The target was an N-acetylmuramoyl-L-alanine amidase from a Bacillota bacterium.

Target sequence: MYEGKNGVIGIEPKYIIIHHSLTKHGKVVDWNAIRDYHMKEQGWKDIGYHYGIERIGEKYAILTGRAENETGAHTSQNKMNFQSLGICMVGNFDLTRPPEPAFKLLVDLCIGLCRKYDIPVENIKAHRDYASYKTCPGKMFPMAELGEEVRKRV

Starting minibinder sequence: DELLRAKVYVGGEFVFELRVVIAPDGEPFIIIRQALKTRVSNRRTKRLEAEYTDLMLAEAYRELAAQ

The predicted pose of the binder on its target:
């Protein structure tokens, strides 16, 4: 999509990890609430994700977090914070699939990132692939469909 | 691919930047980059983001129609 210019800690992403914004207590939190929690309660320098997708007004938008070359704080297993881009879909996708406009935007974002960094489509992963005690990015989130849509256009 | 860009300030303080980008299918979509720190509340920021999203998309559609 675009180049990060932070330059503080350089990584070359090899994976894309999909999350949703459901807390362990069953609450959906939005991007700003996550950012406040990460910065104010965890003491981090920025939100832990690189991108978010959220409804802003009547349209879904991409929100930018950490620079693409900056380490994340979203998936501690398998050193993924050091080798992946984290994308958080705002919503509870244990209950429903994401709305089509949000899903389309995610597909477009993943296509851009896969092309930019030569990330294989099979390296677009669910958070639960590394944190099996979780359902993130949601039981109803169509990970297979995401991979198929990206593969068609990379 | 960027069609429009706007930076939003409140009282001289940067709050967020909004870009309109054209997707491969020709539809405009919004990318928002927020200030790392701001004194503007989350509720006010979100309201401004919604307002500027509407304004920028309307302008984007006018520009696309002029092509």
């Amino acid at each position: 999509m675009y180049e990060g210019k932070n330059g503080v800690i350089g990584i070359e992403p090899k994976y894309i990890i999909i999350h949703h914004s459901l807390t362990k207590h069953g609450k959906v939190v939005d991007w700003n609430a996550i950012r406040d929690y990460h910065m104010k309660e965890q003491g981090w320098k920025d939100i832990g994700y690189h991108y978010g997708i959220e409804r802003i007004g009547e349209k879904y938008a991409i929100l930018t977090g950490r620079a693409e070359n900056e380490t994340g704080a979203h998936t501690s297993q398998n050193k993924m914070n050091f080798q992946s881009l984290g994308i958080c879909m705002v919503g509870n996708f244990d209950l429903t699939r994401p709305p089509e406009p949000a899903f389309k935007l995610l597909v477009d974002l993943c296509i851009g990132l896969c092309r930019k960094y030569d990330i294989p489509v099979e390296n677009i992963k669910a958070h639960r692939d590394y944190a099996s005690y979780k359902t993130c990015p949601g039981k109803m989130f169509p990970m297979a469909e995401l991979g198929e849509e990206v593969r068609k256009r990379v | 691919d960027e069609l429009l860009r706007a930076k939003v300030y409140v009282g001289g303080e940067f709050v967020f930047e909004l870009r309109v980008v054209i997707a491969p299918d020709g539809e405009p979509f919004i990318i928002i980059r927020q200030a790392l720190k701001t004194r503007v509340s989350n509720r006010r920021t979100k309201r401004l983001e919604a307002e500027y999203t509407d304004l920028m998309l309307a302008e984007a559609y006018r520009e696309l129609a002029a092509q």

All complexes were modeled, and the binding outcomes drawn from them are predictions rather than measurements.

## Variant 1: Ala23Glu/Ile30Trp/Ala50Trp

Three binder side chains were enlarged in the starting design, the initial baseline. Ala23 had grazed target Lys104 and Asp108, Ile30 had rested on target Ala61 and paired its backbone with target Ile62, and helical Ala50 had sat against target Ile56. The variant ranked far lower. It could not be placed reliably on the target, perhaps because the tryptophans were too bulky, although no swap was isolated.

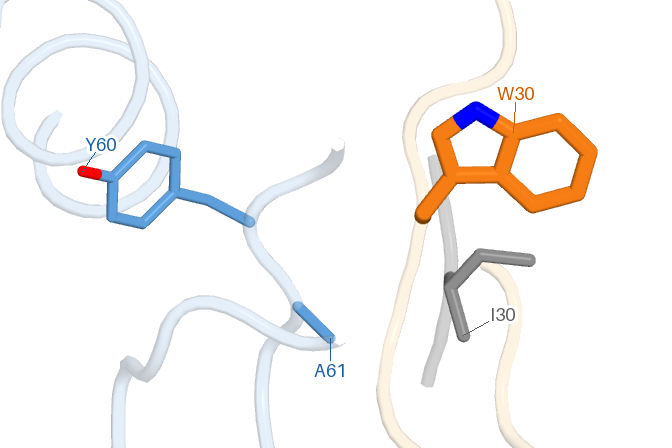
Binder Ile30Trp near target Tyr60 and Ala61, with the old side chain gray, the new one orange and target residues blue. Each close-up shows one of several predicted models, with close polar atoms joined by dashes; the text counts only contacts that most of the models share.

## Variant 2: Ile32Thr

Ile32, in the binder's third strand, lay against target Ile56 and Leu63 and formed backbone hydrogen bonds with target Ile62 and Thr64. Threonine here was computed to be strongly unfavorable. The backbone bonds and Leu63 contact survived, but the side chain no longer reached target Ile56, and binder Lys46 lost its salt bridge to target Glu54. A smaller, more polar residue probably suited this hydrophobic patch poorly.

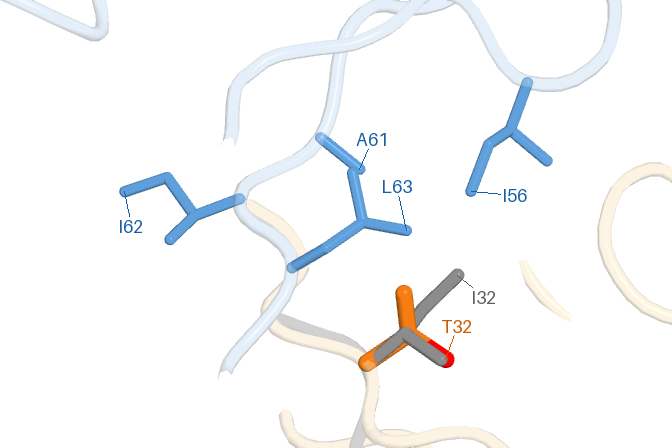
Binder Ile32Thr with target Ile56, Ala61, Ile62 and Leu63.

## Variant 3: Leu36Ile/Lys46Tyr/Ala50Met

Binder loop residue Leu36 had touched target Asp46 and hydrogen-bonded through its backbone to target Arg35. In the binder's helix, Lys46 had formed salt bridges with target Asp30 and Glu54, and Ala50 had met target Ile56. The three swaps gave a design expected to be a weaker binder.

Binder Ile36 contacted target Met39 and Asp46, Tyr46 met target Ile56 and hydrogen-bonded to the neighboring backbone, and Met50 covered target Ile56 and Gly57. These contacts may not have repaid the lost salt bridges or the separation of binder Ile32 from target Ile56.

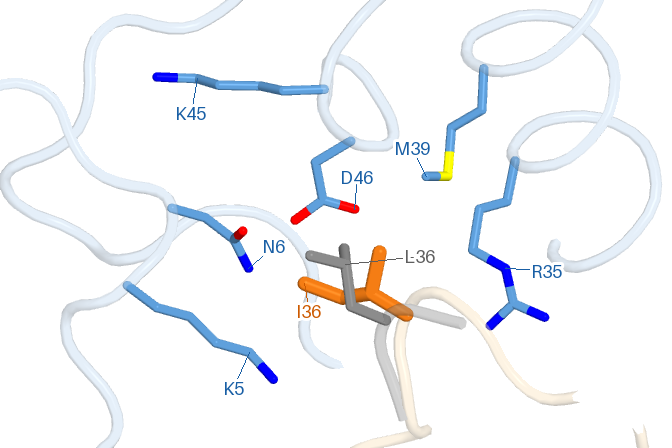
Binder Leu36Ile with target residues including Arg35, Met39, Lys45 and Asp46.

## Variant 4: Ala50Pro

Proline replaced binder Ala50, which faced target Ile56 from the helix. A much weaker binder was expected, and modeling found no dependable binding arrangement. Proline lacks the amide hydrogen that a helix needs and probably distorted this segment.

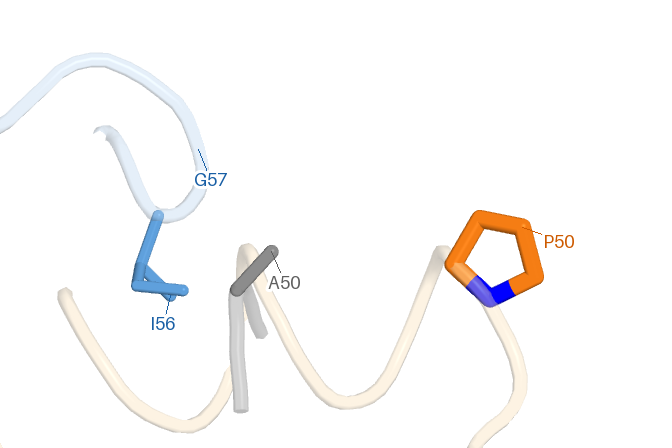
Binder Ala50Pro, overlaid on the baseline's pose, with target Ile56 and Gly57.

## Variant 5: Asp25Pro

Binder Asp25 sat in a loop and formed a salt bridge with target Lys104. With proline there, the design ranked far lower. The binder shifted, and although its Pro24 gained a backbone hydrogen bond to target Arg153, packing against target Leu63, Asp46 and Asn32 was lost. Removing the charge pair and constraining the loop may both have contributed.

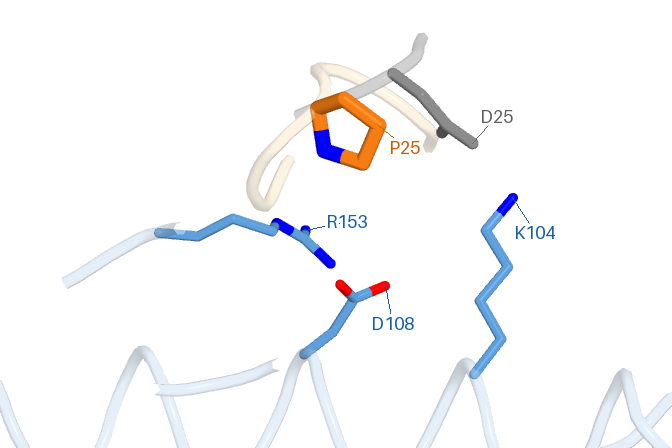
Binder Asp25Pro with target Lys104, Asp108 and Arg153.

## Variant 6: Gln34Tyr/Ala50Gln/Leu57Glu

Gln34, ending the binder's third strand, had hydrogen-bonded to target Asn32 and Arg35, while binder Ala50 and Leu57 had touched target Ile56 and Lys59, respectively. The combination was computed to be highly unfavorable.

Binder Tyr34 spread over target Trp31, Asn32, Arg35 and Leu63, Gln50 met target Gly57, and Glu57 formed a salt bridge with target Lys59. Binder positions 32 and 50 both lost contact with target Ile56, suggesting that the larger side chains disturbed the fit.

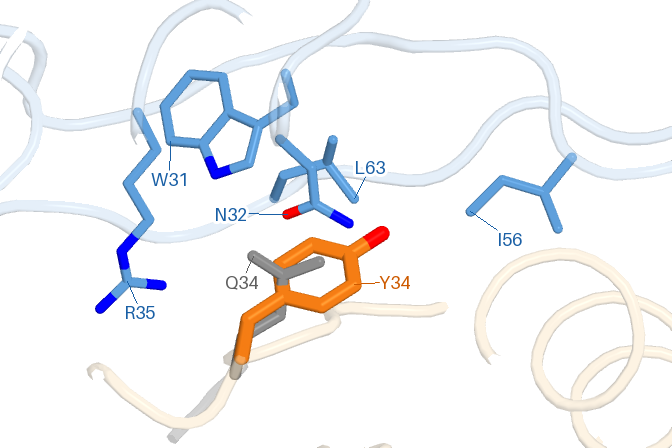
Binder Gln34Tyr with target Trp31, Asn32, Arg35, Ile56 and Leu63.

## Variant 7: Ile32Trp

Binder Ile32, which lay on target Ile56 and Leu63, became tryptophan. This design ranked far below the baseline and yielded no credible bound model. The indole ring was probably too large for a site held close to the target by backbone pairing.

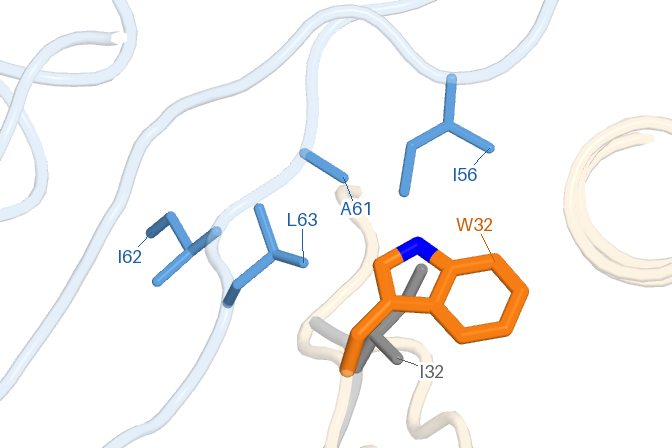
Binder Ile32Trp with target Ile56, Ala61, Ile62 and Leu63.

## Variant 8: Leu57Glu

Binder Leu57, a helix residue leaning on target Lys59, was swapped alone. Predicted binding was essentially unchanged, and the baseline was retained. Glutamate kept the contact and added a salt bridge, whose benefit may have been offset by the cost of desolvating the charges. This pointed to the other swaps as the likelier cause of the drop in variant 6.

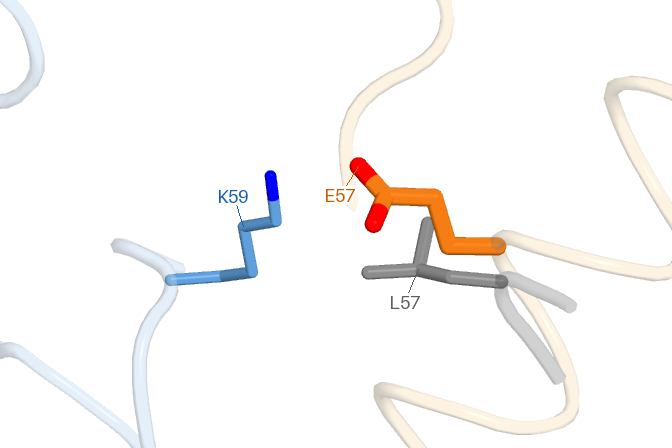
Binder Leu57Glu with target Lys59.

## Variant 9: Ile32Gln

Glutamine took the place of binder Ile32 over target Ile56 and Leu63. The result was expected to be a far weaker binder. Backbone pairing with target Ile62 and Thr64 persisted, but both hydrophobic contacts disappeared. Strand pairing apparently could not make up for a polar side chain here.

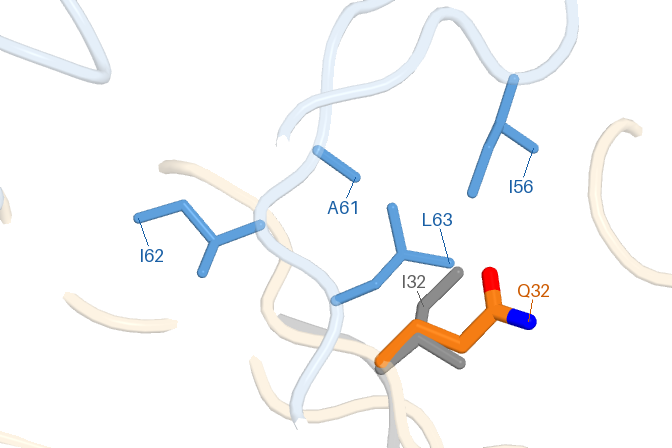
Binder Ile32Gln with target Ile56, Ala61, Ile62 and Leu63.

## Variant 10: Leu36Phe/Lys46Leu/Leu57Gly

In the baseline, binder Leu36 engaged target Arg35 and Asp46, Lys46 paired with target Asp30 and Glu54, and Leu57 touched target Lys59. Swapping all three was computed to be very unfavorable. No trustworthy complex emerged, so contacts could not explain the result. Charge loss at binder position 46 and a helix-weakening glycine were plausible causes.

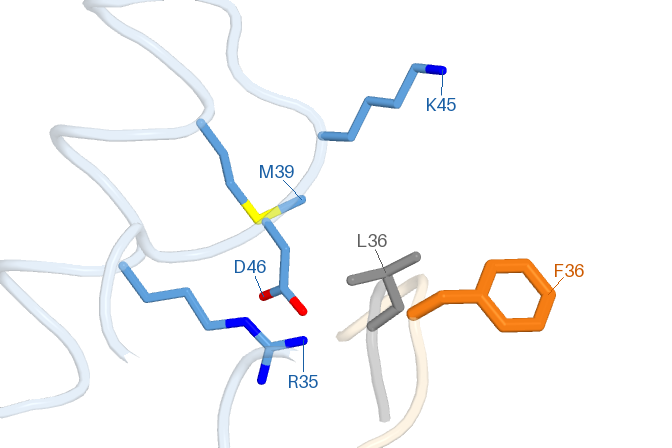
Binder Leu36Phe, overlaid on the baseline's pose, with target Arg35, Met39, Lys45 and Asp46.

## Variant 11: Thr45Arg

Thr45, in the binder's helix, had made no consistent contact with the target. The arginine variant ranked higher and became the baseline. Binder Arg45 hydrogen-bonded to target Asn32, and binder Pro24 gained contact with target Ile111, while binder Asn42 lost its bond to target Asp36. The longer side chain probably helped by reaching a polar partner beyond threonine's range.

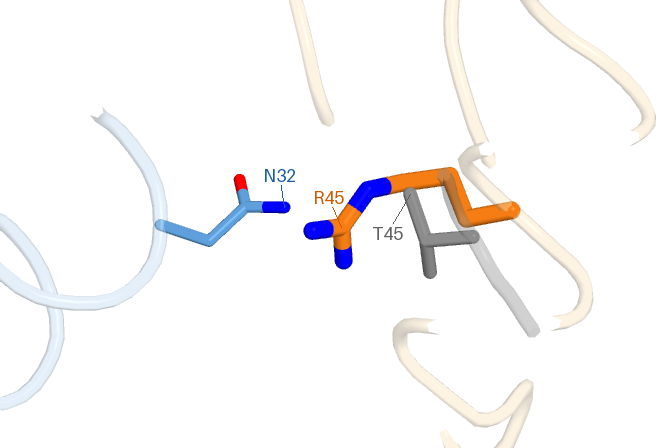
Binder Thr45Arg with target Asn32.

## Variant 12: Phe29Tyr/Gln34Glu/Leu36Lys

Binder Phe29, in the third strand, had rested on target Ile62 and Leu105, Gln34 had bonded to target Asn32 and Arg35, and Leu36 had touched target Asp46. The variant ranked lower than the new baseline.

Binder Tyr29 kept the ring's contacts, while Glu34 and Lys36 gained salt bridges to target Arg35 and Asp46, respectively. Binder Arg45 also came near the like-charged target Arg35. The contacts did not clearly explain the decline.

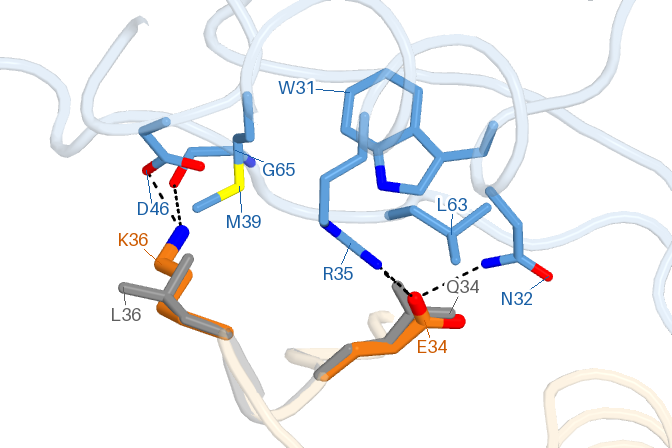
Binder Gln34Glu/Leu36Lys with target residues including Asn32, Arg35, Asp46, Leu63 and Gly65.

## Variant 13: Tyr9Arg

Tyr9, in the binder's first strand, had no lasting contact with the target. Its swap to arginine was computed to be neutral and was not kept. Arginine found no partner either, as would be expected away from the interface.

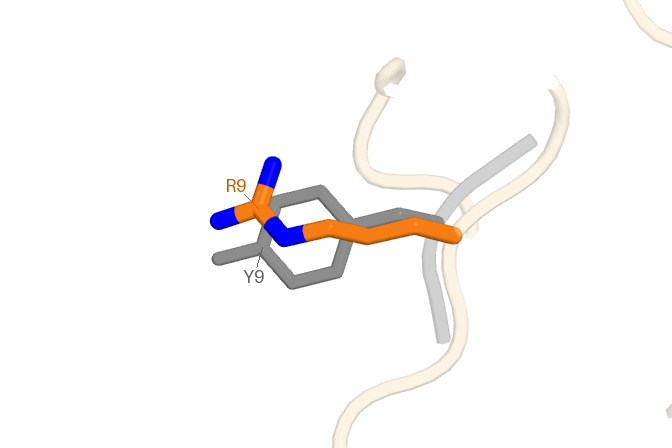
Binder Tyr9Arg, with no target residue close enough to be drawn.

## Variant 14: Ile31Leu

Binder Ile31, which met target Ile62 from the third strand, became leucine. Weaker binding was expected. Leucine touched target Ile62 and Thr64, but amid gains elsewhere, binder Asp25 lost its salt bridge to target Lys104, Gln34 its bond to target Asn32, and Leu36 its contact with target Asp46. The β-branched isoleucine may have held the strand in a better position.

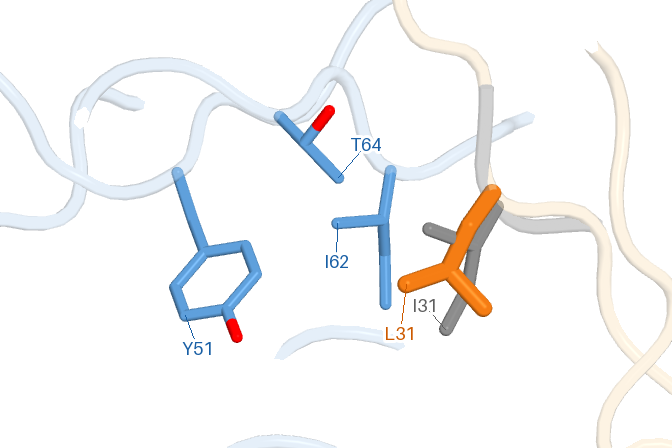
Binder Ile31Leu with target Tyr51, Ile62 and Thr64.

## Variant 15: Glu27Gln/Ile31Gly/Ile32Val

Along the binder's third strand, Glu27 had brushed target Lys104, Ile31 had met target Ile62, and Ile32 had covered target Ile56 and Leu63. The triple swap ranked much lower. Binder Val32 preserved its position's contacts, but Gly31 scarcely reached target Ile62, and polar links to target Lys104 and Asn32 were lost. Glycine plausibly loosened the strand, although its effect was not isolated.

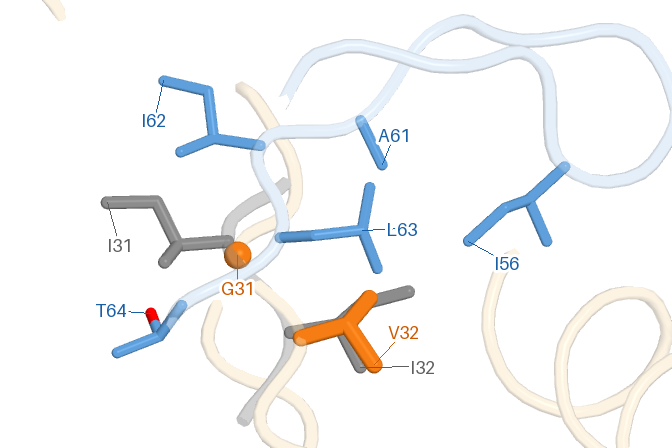
Binder Ile31Gly/Ile32Val with target Ile56, Ala61, Ile62, Leu63 and Thr64.

## Variant 16: Ile32Asp/Arg33Lys/Leu57Val

Binder Ile32 had sat on target Ile56 and Leu63, its neighbor Arg33 had skimmed target Thr64, and Leu57 had contacted target Lys59. Together, the swaps were computed to be strongly unfavorable. Each new residue kept those contacts, but binder Ile31 parted from target Ile62, Ala50 from target Ile56, and Pro24 from target Ile111. Placing a carboxylate against hydrophobic residues was a likely cost, consistent with the other polar swaps at binder position 32.

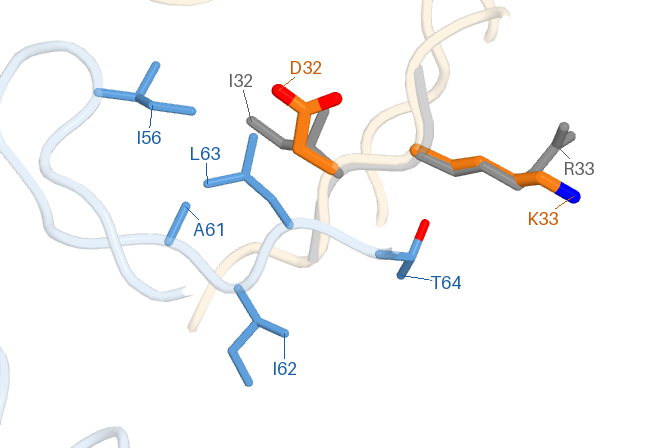
Binder Ile32Asp/Arg33Lys with target Ile56, Ala61, Ile62, Leu63 and Thr64.

## Variant 17: Arg33Asn

Binder Arg33, only marginally in contact with target Thr64, became asparagine. The design ranked about level with the baseline and was not carried forward. Asparagine hydrogen-bonded to that threonine, but the bond may simply have replaced similar ones to water.

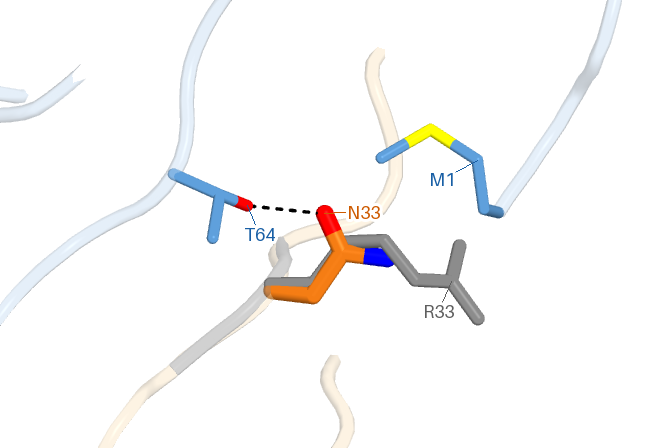
Binder Arg33Asn with target Met1 and Thr64.

## Variant 18: Phe29Tyr/Glu49Met/Thr53Met

Binder Phe29 had lain on target Ile62 and Leu105. In the binder's helix, Glu49 had hardly reached target Ile56, and Thr53 had touched target Lys59. This variant was expected to be a stronger binder and became the baseline.

Binder Tyr29 kept the same partners, Met49 settled on target Ile56, and Met53 spanned target Ile56, Lys59 and Ala61. Broader coverage by the flexible, nonpolar methionines was a plausible explanation, though no swap was tested alone. The gain came even though binder Ile32 lost contact with target Ile56, binder Gln34 lost its bond to target Arg35, and binder Arg45 approached that same arginine.

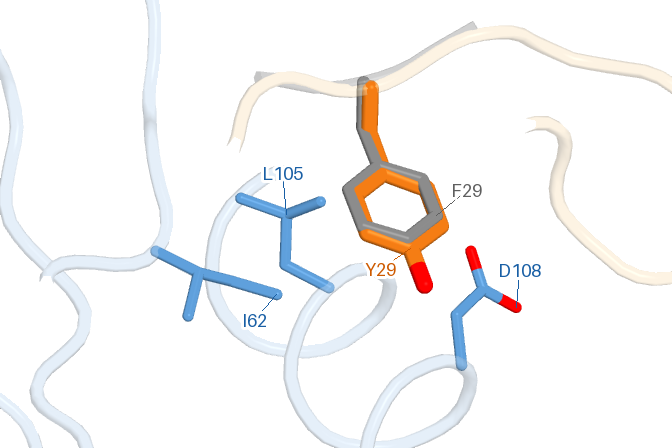
Binder Phe29Tyr with target Ile62, Leu105 and Asp108.

## Final design

The best design carried Phe29Tyr/Thr45Arg/Glu49Met/Thr53Met and ranked far higher than the starting minibinder.

Final sequence: DELLRAKVYVGGEFVFELRVVIAPDGEPYIIIRQALKTRVSNRRRKRLMAEYMDLMLAEAYRELAAQ

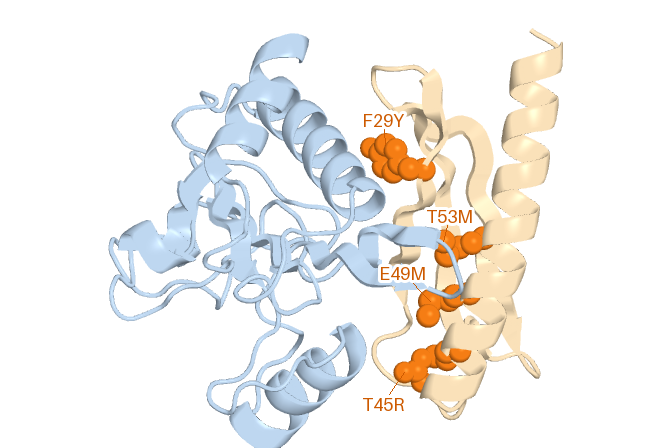
The final complex, with the target pale blue, the binder pale orange and side chains that differ from the start as orange spheres.

## What the predictions favored

The predictions favored a binder strand paired through the backbone of positions 30 and 32 with target Ile62 and Thr64. The best design had an aromatic ring at binder position 29, over target Ile62 and Leu105, followed by three isoleucines. Isoleucine was preferred to leucine at position 31, and every variant that replaced binder Ile32 ranked far lower.

In the binder's helix, the favored pattern was arginine at 45 and, as part of a combined swap, methionines at 49 and 53, which joined the small Ala50 around target Ile56. Position 57 accepted leucine or glutamate beside target Lys59. The best design also kept salt bridges from binder Asp25 to target Lys104 and from binder Lys46 to target Asp30 and Glu54.

The predictions disfavored polar or very bulky residues at binder position 32 and proline at 25 or 50. Combinations that enlarged Ala50, removed the charge of Lys46 or introduced glycine at 31 or 57 also ranked lower. An added salt bridge or hydrogen bond did not reliably improve predicted binding. Overall, the models favored broader hydrophobic coverage around target Ile56 and Ala61, with the paired strand left intact.